# Substitutions in a helical minibinder against a DUF2867 protein

The target is a DUF2867 domain-containing protein from the FCB group of bacteria, possibly one domain of a longer chain.

Target sequence: MSSTEEAAPSTKPSVDEWLPHFDVESAHQITIEAPNQTVYDATRGLYLSDSRIIRCLFRLRGLPTSALNLEGLNQLHFKPLVEEPPNRYVLGLAGQFWTPSGHLLDFDPKGLQSLDPPGFAKAIWSFEIEAVTSASGVFRTMTRVHCADEGARRSFRRYWRFIGPFSGLIRRRMLHLIKKSAERAGHE

Starting design: SREEIREVIRFMRGRQREYERYIASLLARHEADGGGDADVNDDIRYARNAHAFIMRSLRRLLRALAQ

Here is the predicted structure of the unmutated complex.
């Protein structure tokens, strides 16, 4: 069970700013007893090694990594759109995520909102930290995907129906890892 | 750990039930459409492959738990 569902409308989520029109959205959050900067640093560190940790977690659970297309996930290179420590880190990606190679597009981050080539999709992955106290905050991560046309949308829906629940499980585990890392660092 | 294996088994059984319902709905649609919708045919093929993966994973997990 997630510790807290998103309910605080005090600030506009970055996904609303960057990708207001979408086909899929997911959101996860957790309360972390650590200062925002410590959480931000733990998040940045986890992201850089994210694919290795996810692979290890799957191996520890005995799940085959090949059927989840982990090679494709390991090849996904999100571009930074916003880097505002200690509060916001937002990533963008464009491609055909349902394919083994991903067919990733190179794009100027400033042009992501207008980027809409036929047959492709674009995604936003955000990390936002709202302080509750100087030593505690709510860590929120959101993902949105927009597909440029019906063909891309159909391909993505088929892919996401299978991958989506696994992605959710992995992201919830990632949140717990970030929490443990940030709270351990604050204790030392 | 054995507790983590049990958690994944519960998760995978949920995926199994979801895909069995989904495949049933696709097959009903296929029958109603007379089998002429290529998109539905592709969806059935993809869903059956996903279901087979889920079942293989469950067998592996159950074997691991039995150790």
């Amino acid at each position: 069970m997630s510790s807290t569902e998103e309910a605080a409308p005090s600030t506009k989520p970055s996904v609303d700013e960057w990708l207001p029109h979408f086909d899929v959205e997911s959101a996860h959050q957790i309360t972390i007893e650590a200062p925002n900067q410590t959480v931000y640093d733990a998040t940045r560190g986890l992201y850089l090694s994210d694919s290795r940790i996810i692979r290890c977690l799957f191996r520890l659970r005995g799940l085959p990594t090949s059927a989840l297309n982990l090679e494709g996930l390991n090849q996904l290179h999100f571009k930074p759109l916003v880097e505002e420590p200690p509060n916001r880190y937002v990533l963008g990606l464009a491609g055909q995520f349902w394919t083994p190679s991903g067919h990733l597009l190179d794009f100027d981050p400033k042009g992501l909102q207008s980027l809409d080539p036929p047959g492709f999709a674009k995604a936003i992955w955000s990390f936002e930290i709202e302080a509750v106290t100087s030593a505690s905050g709510v860590f929120r991560t959101m993902t949105r995907v927009h597909c440029a046309d019906e063909g891309a949308r159909r391909s993505f829906r088929r892919y996401w129906r299978f991958i989506g629940p696994f992605s959710g499980l992995i992201r919830r585990r990632m949140l717990h890892l970030i929490k443990k890392s940030a709270e351990r660092a604050g204790h030392e | 750990s054995r507790e983590e294996i049990r958690e994944v088994i519960r998760f995978m059984r949920g995926r199994q039930r979801e895909y069995e319902r989904y495949i049933a709905s696709l097959l009903a649609r296929h029958e109603a459409d007379g089998g002429g919708d290529a998109d539905v045919n592709d969806d059935i093929r993809y869903a059956r492959n996903a279901h087979a993966f889920i079942m293989r994973s469950l067998r592996r997990l159950l074997r691991a738990l039995a150790q």

The 67-residue binder lays two helices against a helical face of the target. From helix 1, Phe11, Met12 and Arg15 cover a hydrophobic patch formed by target Pro165, Phe166 and Leu169, while Glu18 and Tyr22 meet target Arg161. Binder Tyr19, Ala50 and Phe53 surround target Phe162. On helix 2, Asp39, Asp43 and Tyr46 engage target Arg154 and Arg158.

All structures here, and all judgments of whether binding rises, falls or holds, come from computation rather than measurement.

## 1. Asp42Arg

Binder Asp42, on helix 2, only grazes target Arg158. Arginine here is predicted to be neutral, so the starting design stays. The new side chain lies against Arg158, and the added contact may offset repulsion between the like charges.

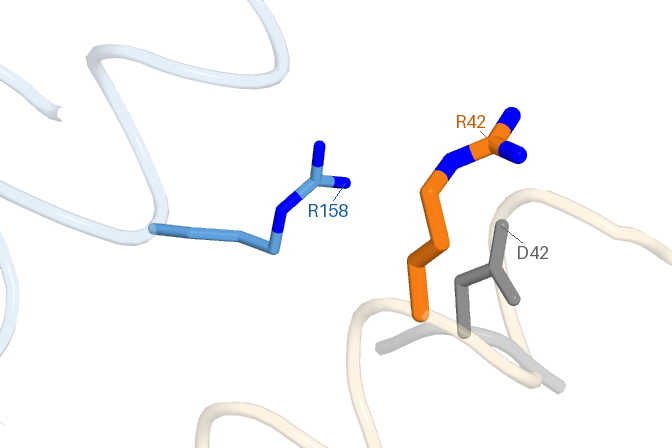
Asp42Arg beside target Arg158, with the old side chain gray, the new one orange and target residues blue. In every panel, a dashed line is a polar contact in that particular model; the text goes by what most predictions agree on, which may be fewer bonds.

## 2. Asp43Ala/Phe53Leu

On helix 2, Asp43 forms a salt bridge with target Arg158, and Phe53 rests on target Phe162. The double mutant scores far below the starting design and cannot be placed reliably on the target. Losing either the charge pair or the aromatic ring could be responsible.

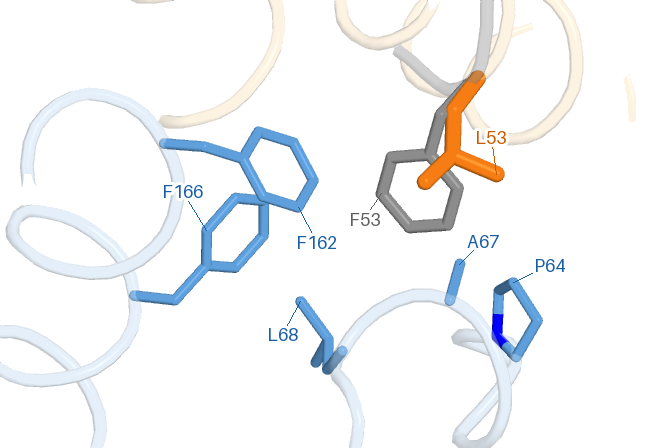
Phe53Leu laid onto the earlier pose, with target Pro64, Ala67, Leu68, Phe162 and Phe166.

## 3. Arg15Val/Phe53Pro

Binder Arg15 lies across target Pro165, and Phe53 meets target Phe162. This pair is predicted to be strongly deleterious, and no dependable binding mode emerges. Proline probably disrupts helix 2, though the shorter side chain at position 15 may contribute too.

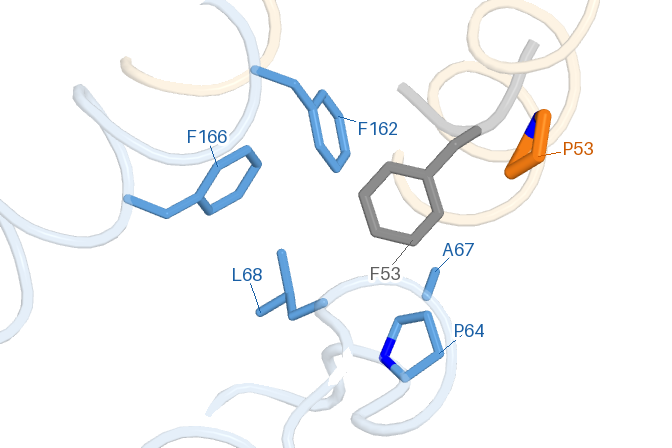
Phe53Pro laid onto the earlier pose, with target Pro64, Ala67, Leu68, Phe162 and Phe166.

## 4. Arg15Tyr

Here the helix 1 arginine covering target Pro165 changes alone. The mutant is expected to be a much weaker binder. Yet the tyrosine hydrogen-bonds to the backbone of target Arg161 and Phe162 and touches Phe162, Pro165 and Phe166. These contacts do not explain the loss; perhaps the site suits a flexible chain better than a rigid ring.

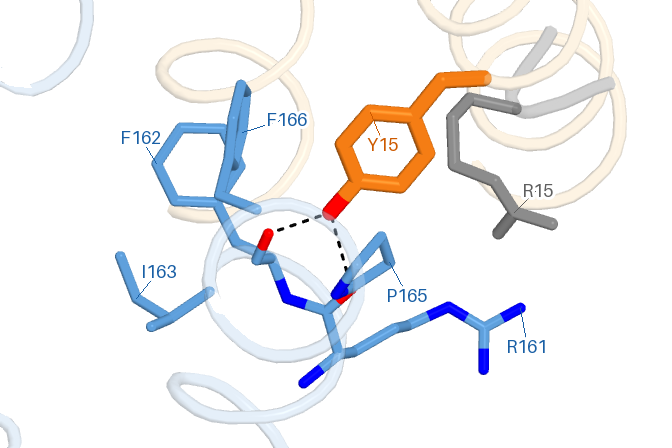
Arg15Tyr with target Arg161, Phe162, Ile163, Pro165 and Phe166.

## 5. Tyr46Ile

Binder Tyr46 lies along target Arg158. With isoleucine, the design scores below the starting one. The contact with Arg158 survives, so the cost may reflect its quality: in this setting, a flat ring probably supports the arginine better.

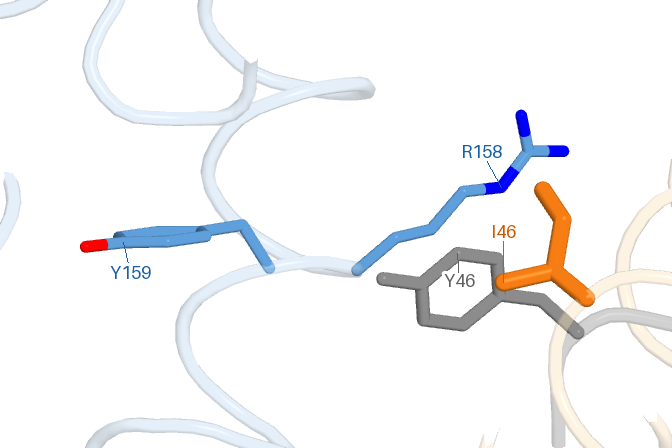
Tyr46Ile with target Arg158 and Tyr159.

## 6. Asp43Pro

This substitution replaces the aspartate paired with target Arg158. It is predicted to be highly deleterious, leaving the binder's position uncertain. Both mutants lacking Asp43 fare badly, which suggests the salt bridge matters, although proline may also distort the helix.

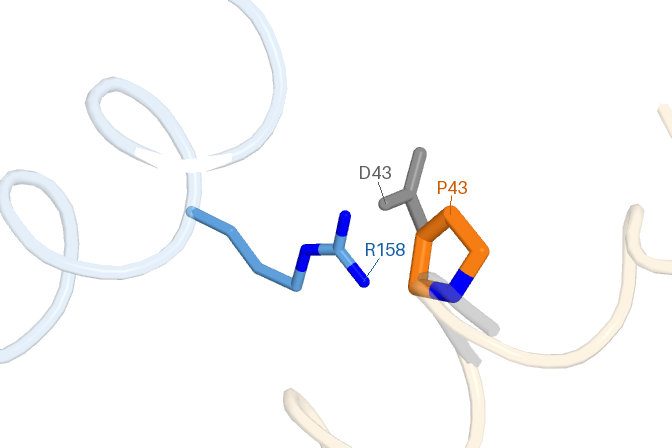
Asp43Pro laid onto the earlier pose, with target Arg158.

## 7. Asp42Glu/Phe53Trp

Binder Asp42 scarcely reaches target Arg158, while Phe53 contacts target Phe162. The mutant is expected to be a stronger binder and becomes the best design so far, carrying both substitutions forward. Glu42 now lies against Arg158, and Trp53 spans target Phe162 and Phe166. Longer reach and a broader aromatic surface could both help, but their effects are not separated.

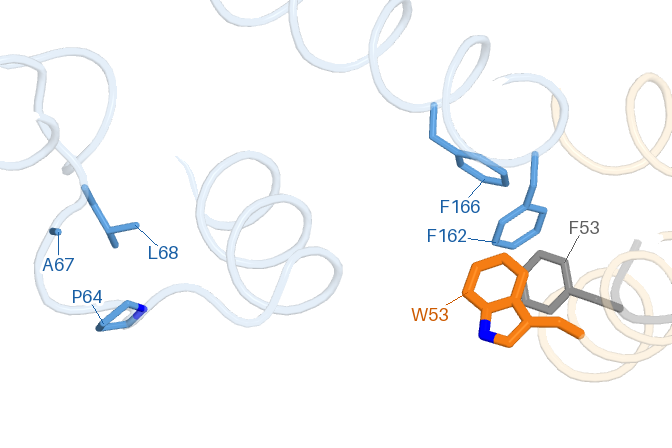
Phe53Trp with target Pro64, Ala67, Leu68, Phe162 and Phe166.

## 8. Asp39Gln

Binder Asp39 sits against target Arg154, forms a salt bridge with it, and makes a backbone hydrogen bond to target Arg158. Glutamine scores level with the best design so far and is not kept. It hydrogen-bonds to both arginines and retains the backbone bond, apparently compensating for the missing charge.

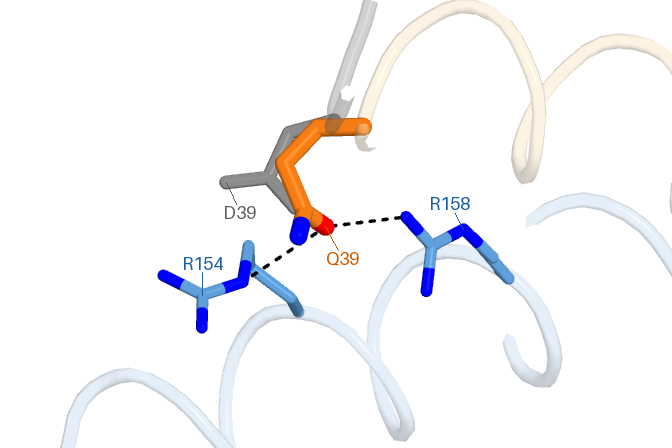
Asp39Gln with target Arg154 and Arg158.

## 9. Glu18Tyr

On helix 1, Glu18 forms a salt bridge with target Arg161. Tyrosine is predicted to be beneficial, and this mutant becomes the best design so far. Tyr18 both lies against Arg161 and hydrogen-bonds to it, which plausibly offers more than an exposed charge pair. Binder Tyr22 also gains a hydrogen bond to Arg161, and Asp39 a salt bridge to target Arg158.

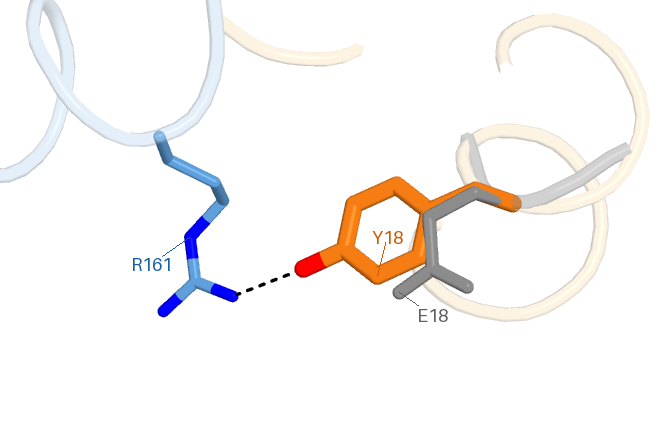
Glu18Tyr with target Arg161, the old binder laid onto the new pose.

## 10. Val8Ile/Glu42Leu

Binder Val8 has no persistent target contact, and Glu42 lies against target Arg158. Together the substitutions are predicted to be neutral, and neither is retained. Ile8 reaches target Ile53 and Cys56, while Leu42 maintains the Arg158 contact. Elsewhere, binder Leu61 gains target Leu60 but binder Ile54 loses target Phe162, so gains and losses may balance.

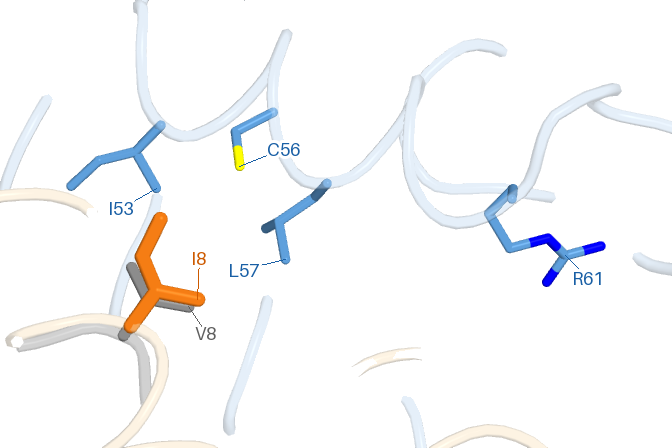
Val8Ile with target Ile53, Cys56, Leu57 and Arg61.

## 11. Ala50Thr

Binder Ala50 faces target Phe162 from helix 2. The threonine mutant scores far below the best design so far. It still touches Phe162, but binder Asp39 loses its salt bridge to target Arg158. Branching close to the backbone may sit awkwardly here, although the contacts alone hardly explain so large a drop.

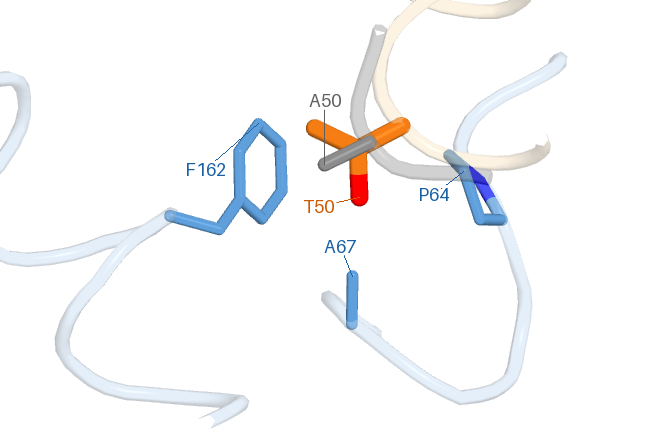
Ala50Thr with target Pro64, Ala67 and Phe162.

## 12. Leu61Met

Binder Leu61, late in helix 2, makes no lasting contact with the target. Methionine is expected to leave binding about the same and is not adopted. The pose shifts and binder Asp39 settles against target Arg154, but Met61 finds no steady partner, which probably explains the indifference.

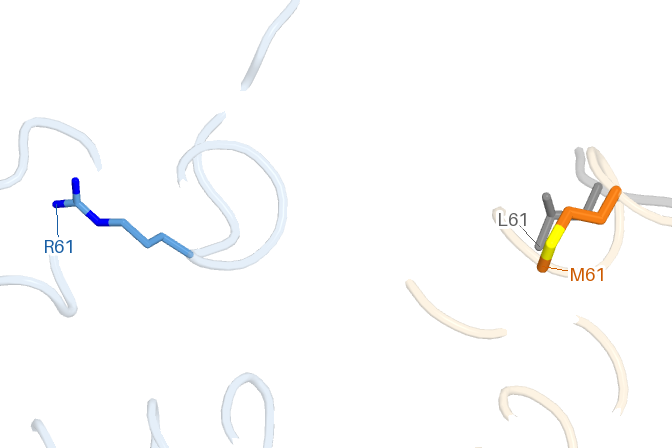
Binder Leu61Met with target Arg61.

## 13. Glu4Arg

Near the start of helix 1, Glu4 forms a salt bridge with target Arg173 in the best design so far. Reversing its charge is predicted to be severely deleterious, and the complex has no reliable arrangement. A likely reason is repulsion from bringing a positive side chain toward the target's arginines.

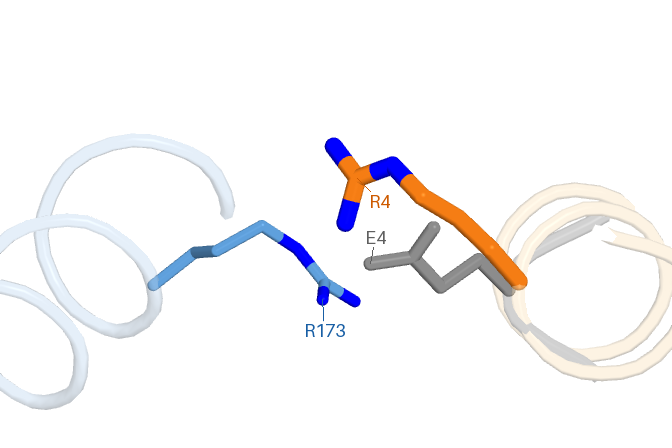
Glu4Arg laid onto the earlier pose, with target Arg173.

## 14. Tyr19Trp/Tyr46Thr/Ala50Glu

Binder Tyr19 touches target Phe162 and hydrogen-bonds to its backbone, Tyr46 contacts target Arg158 and Tyr159, and Ala50 faces Phe162. The triple mutant scores about even with the best design so far and is set aside.

Trp19 gives up the hydrogen bond but covers target Arg161 and Phe162, Thr46 keeps only Arg158, and Glu50 still meets Phe162. Binder Asp39 loses its bonds to Arg158 while gaining contact with target Arg154. Compensation is possible, but position 50 evidently can accept a larger residue, and position 46 can do without a ring in this combination.

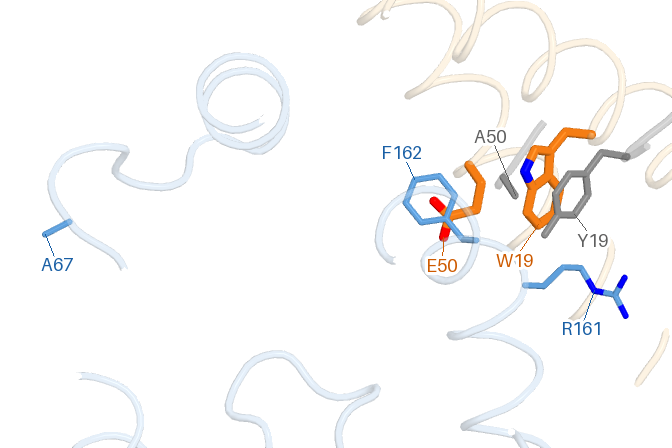
Tyr19Trp and Ala50Glu with target Ala67, Arg161 and Phe162.

## 15. Glu4Asp/Glu42Asp/Arg60Lys

Binder Glu4 pairs with target Arg173, Glu42 touches target Arg158, and binder Arg60 has no regular partner. These conservative substitutions are predicted to be neutral overall and are not carried forward. Asp4 moves onto target Arg52 and Ile53, Asp42 only skims Arg158, and Lys60 stays free. The Arg173 salt bridge thus seems dispensable, and the tolerated return of Asp42 hints that Trp53 supplied the gain in mutant 7.

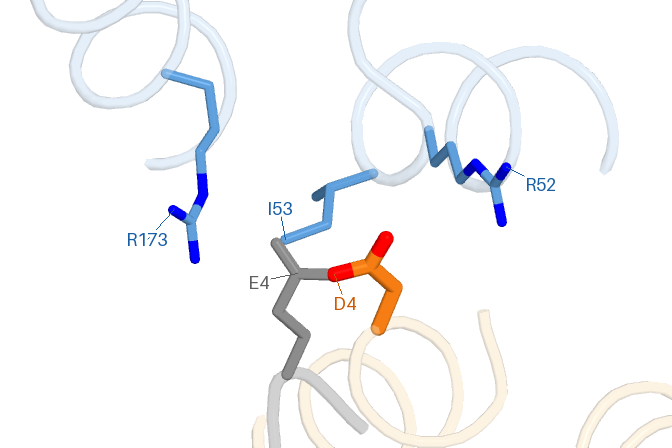
Glu4Asp with target Arg52, Ile53 and Arg173.

## 16. Glu4Val/Met12Phe/Arg48Phe

Binder Glu4 pairs with target Arg173, Met12 rests on target Phe166, and Arg48 makes no sustained target contact. This mutant is expected to be a stronger binder and, with all three substitutions, becomes the best design so far.

Val4 meets target Arg52 and Ile53, and Phe12 bridges target Leu57, Leu60 and Phe166, while Phe48 remains unengaged. Binder Glu7, Val8 and Arg60 gain contacts with target Ile53, Cys56 and Leu60 respectively, though binder Ile54 leaves target Phe162. Wider hydrophobic coverage is the likely benefit, but no single substitution can be credited.

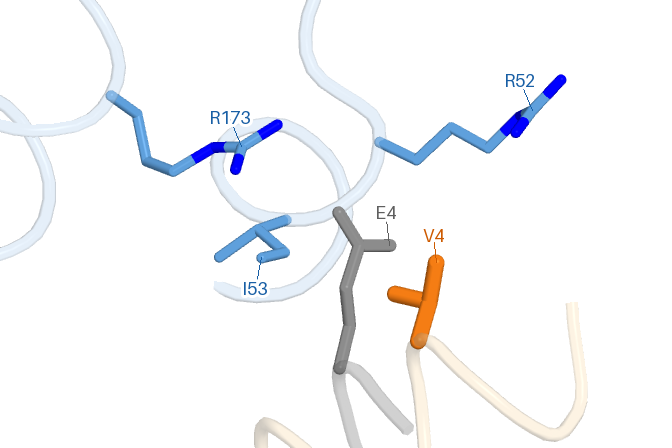
Glu4Val with target Arg52, Ile53 and Arg173.

## 17. Trp53Asn

Binder Trp53 now contacts target Leu60, Arg61, Phe162 and Phe166. With asparagine, the design scores far below the best design so far. Asn53 holds no steady contact, the pose shifts, and binder Val4 and Glu7 lose their hold around target Ile53. A small polar residue probably cannot replace the ring that joins these target surfaces.

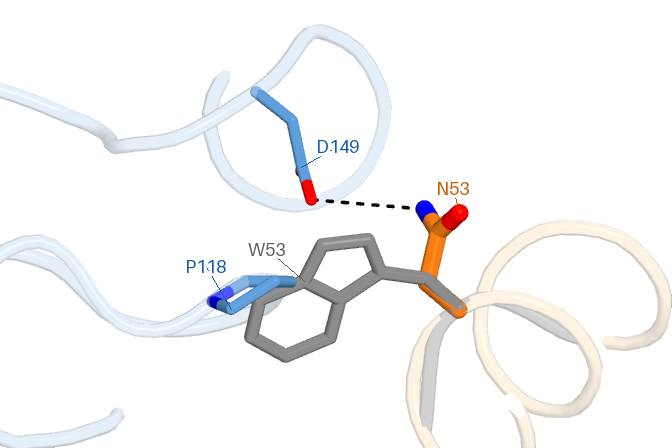
Trp53Asn with target Pro118 and Asp149, the old binder laid onto the new pose.

## The overall best design and what the target wants

Mutant 16 is the overall best, carrying Glu4Val/Met12Phe/Glu18Tyr/Asp42Glu/Arg48Phe/Phe53Trp. It scores far above the start, with a confidently modelled interface.

Final design: SREVIREVIRFFRGRQRYYERYIASLLARHEADGGGDADVNEDIRYAFNAHAWIMRSLRRLLRALAQ

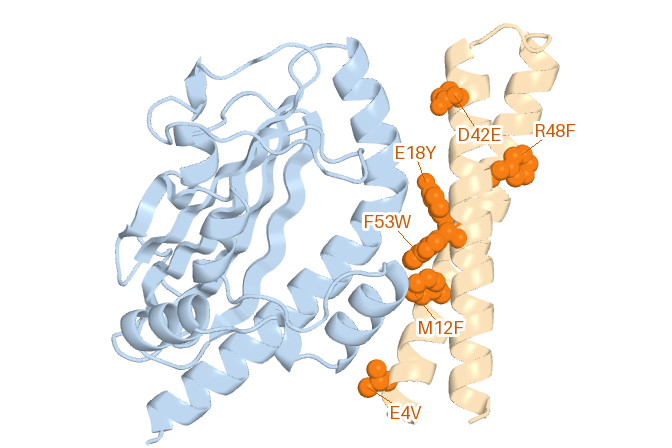
The final complex, with the target pale blue, the binder pale orange and side chains that differ from the start as orange spheres.

The predictions favor broad hydrophobic coverage of target Phe162, Phe166 and the neighboring Leu57 and Leu60. Binder position 53 wants a large aromatic, best served here by tryptophan, alongside Phe11, Phe12 and Tyr19. Valines at binder positions 4 and 8 extend this surface toward target Ile53 and Cys56.

For the target's arginines, the predictions favor both rings and polar partners: binder Tyr18 and Tyr22 at Arg161, Tyr46 and Asp43 at Arg158, and aspartate or glutamine at position 39 by Arg154. Binder Arg15 and Ala50 are best retained, while positions 42 and 61 appear permissive.

The predictions disfavor arginine at binder position 4, tyrosine at 15, isoleucine at 46, threonine at 50, a small polar residue at 53, and proline within the binding stretch of helix 2.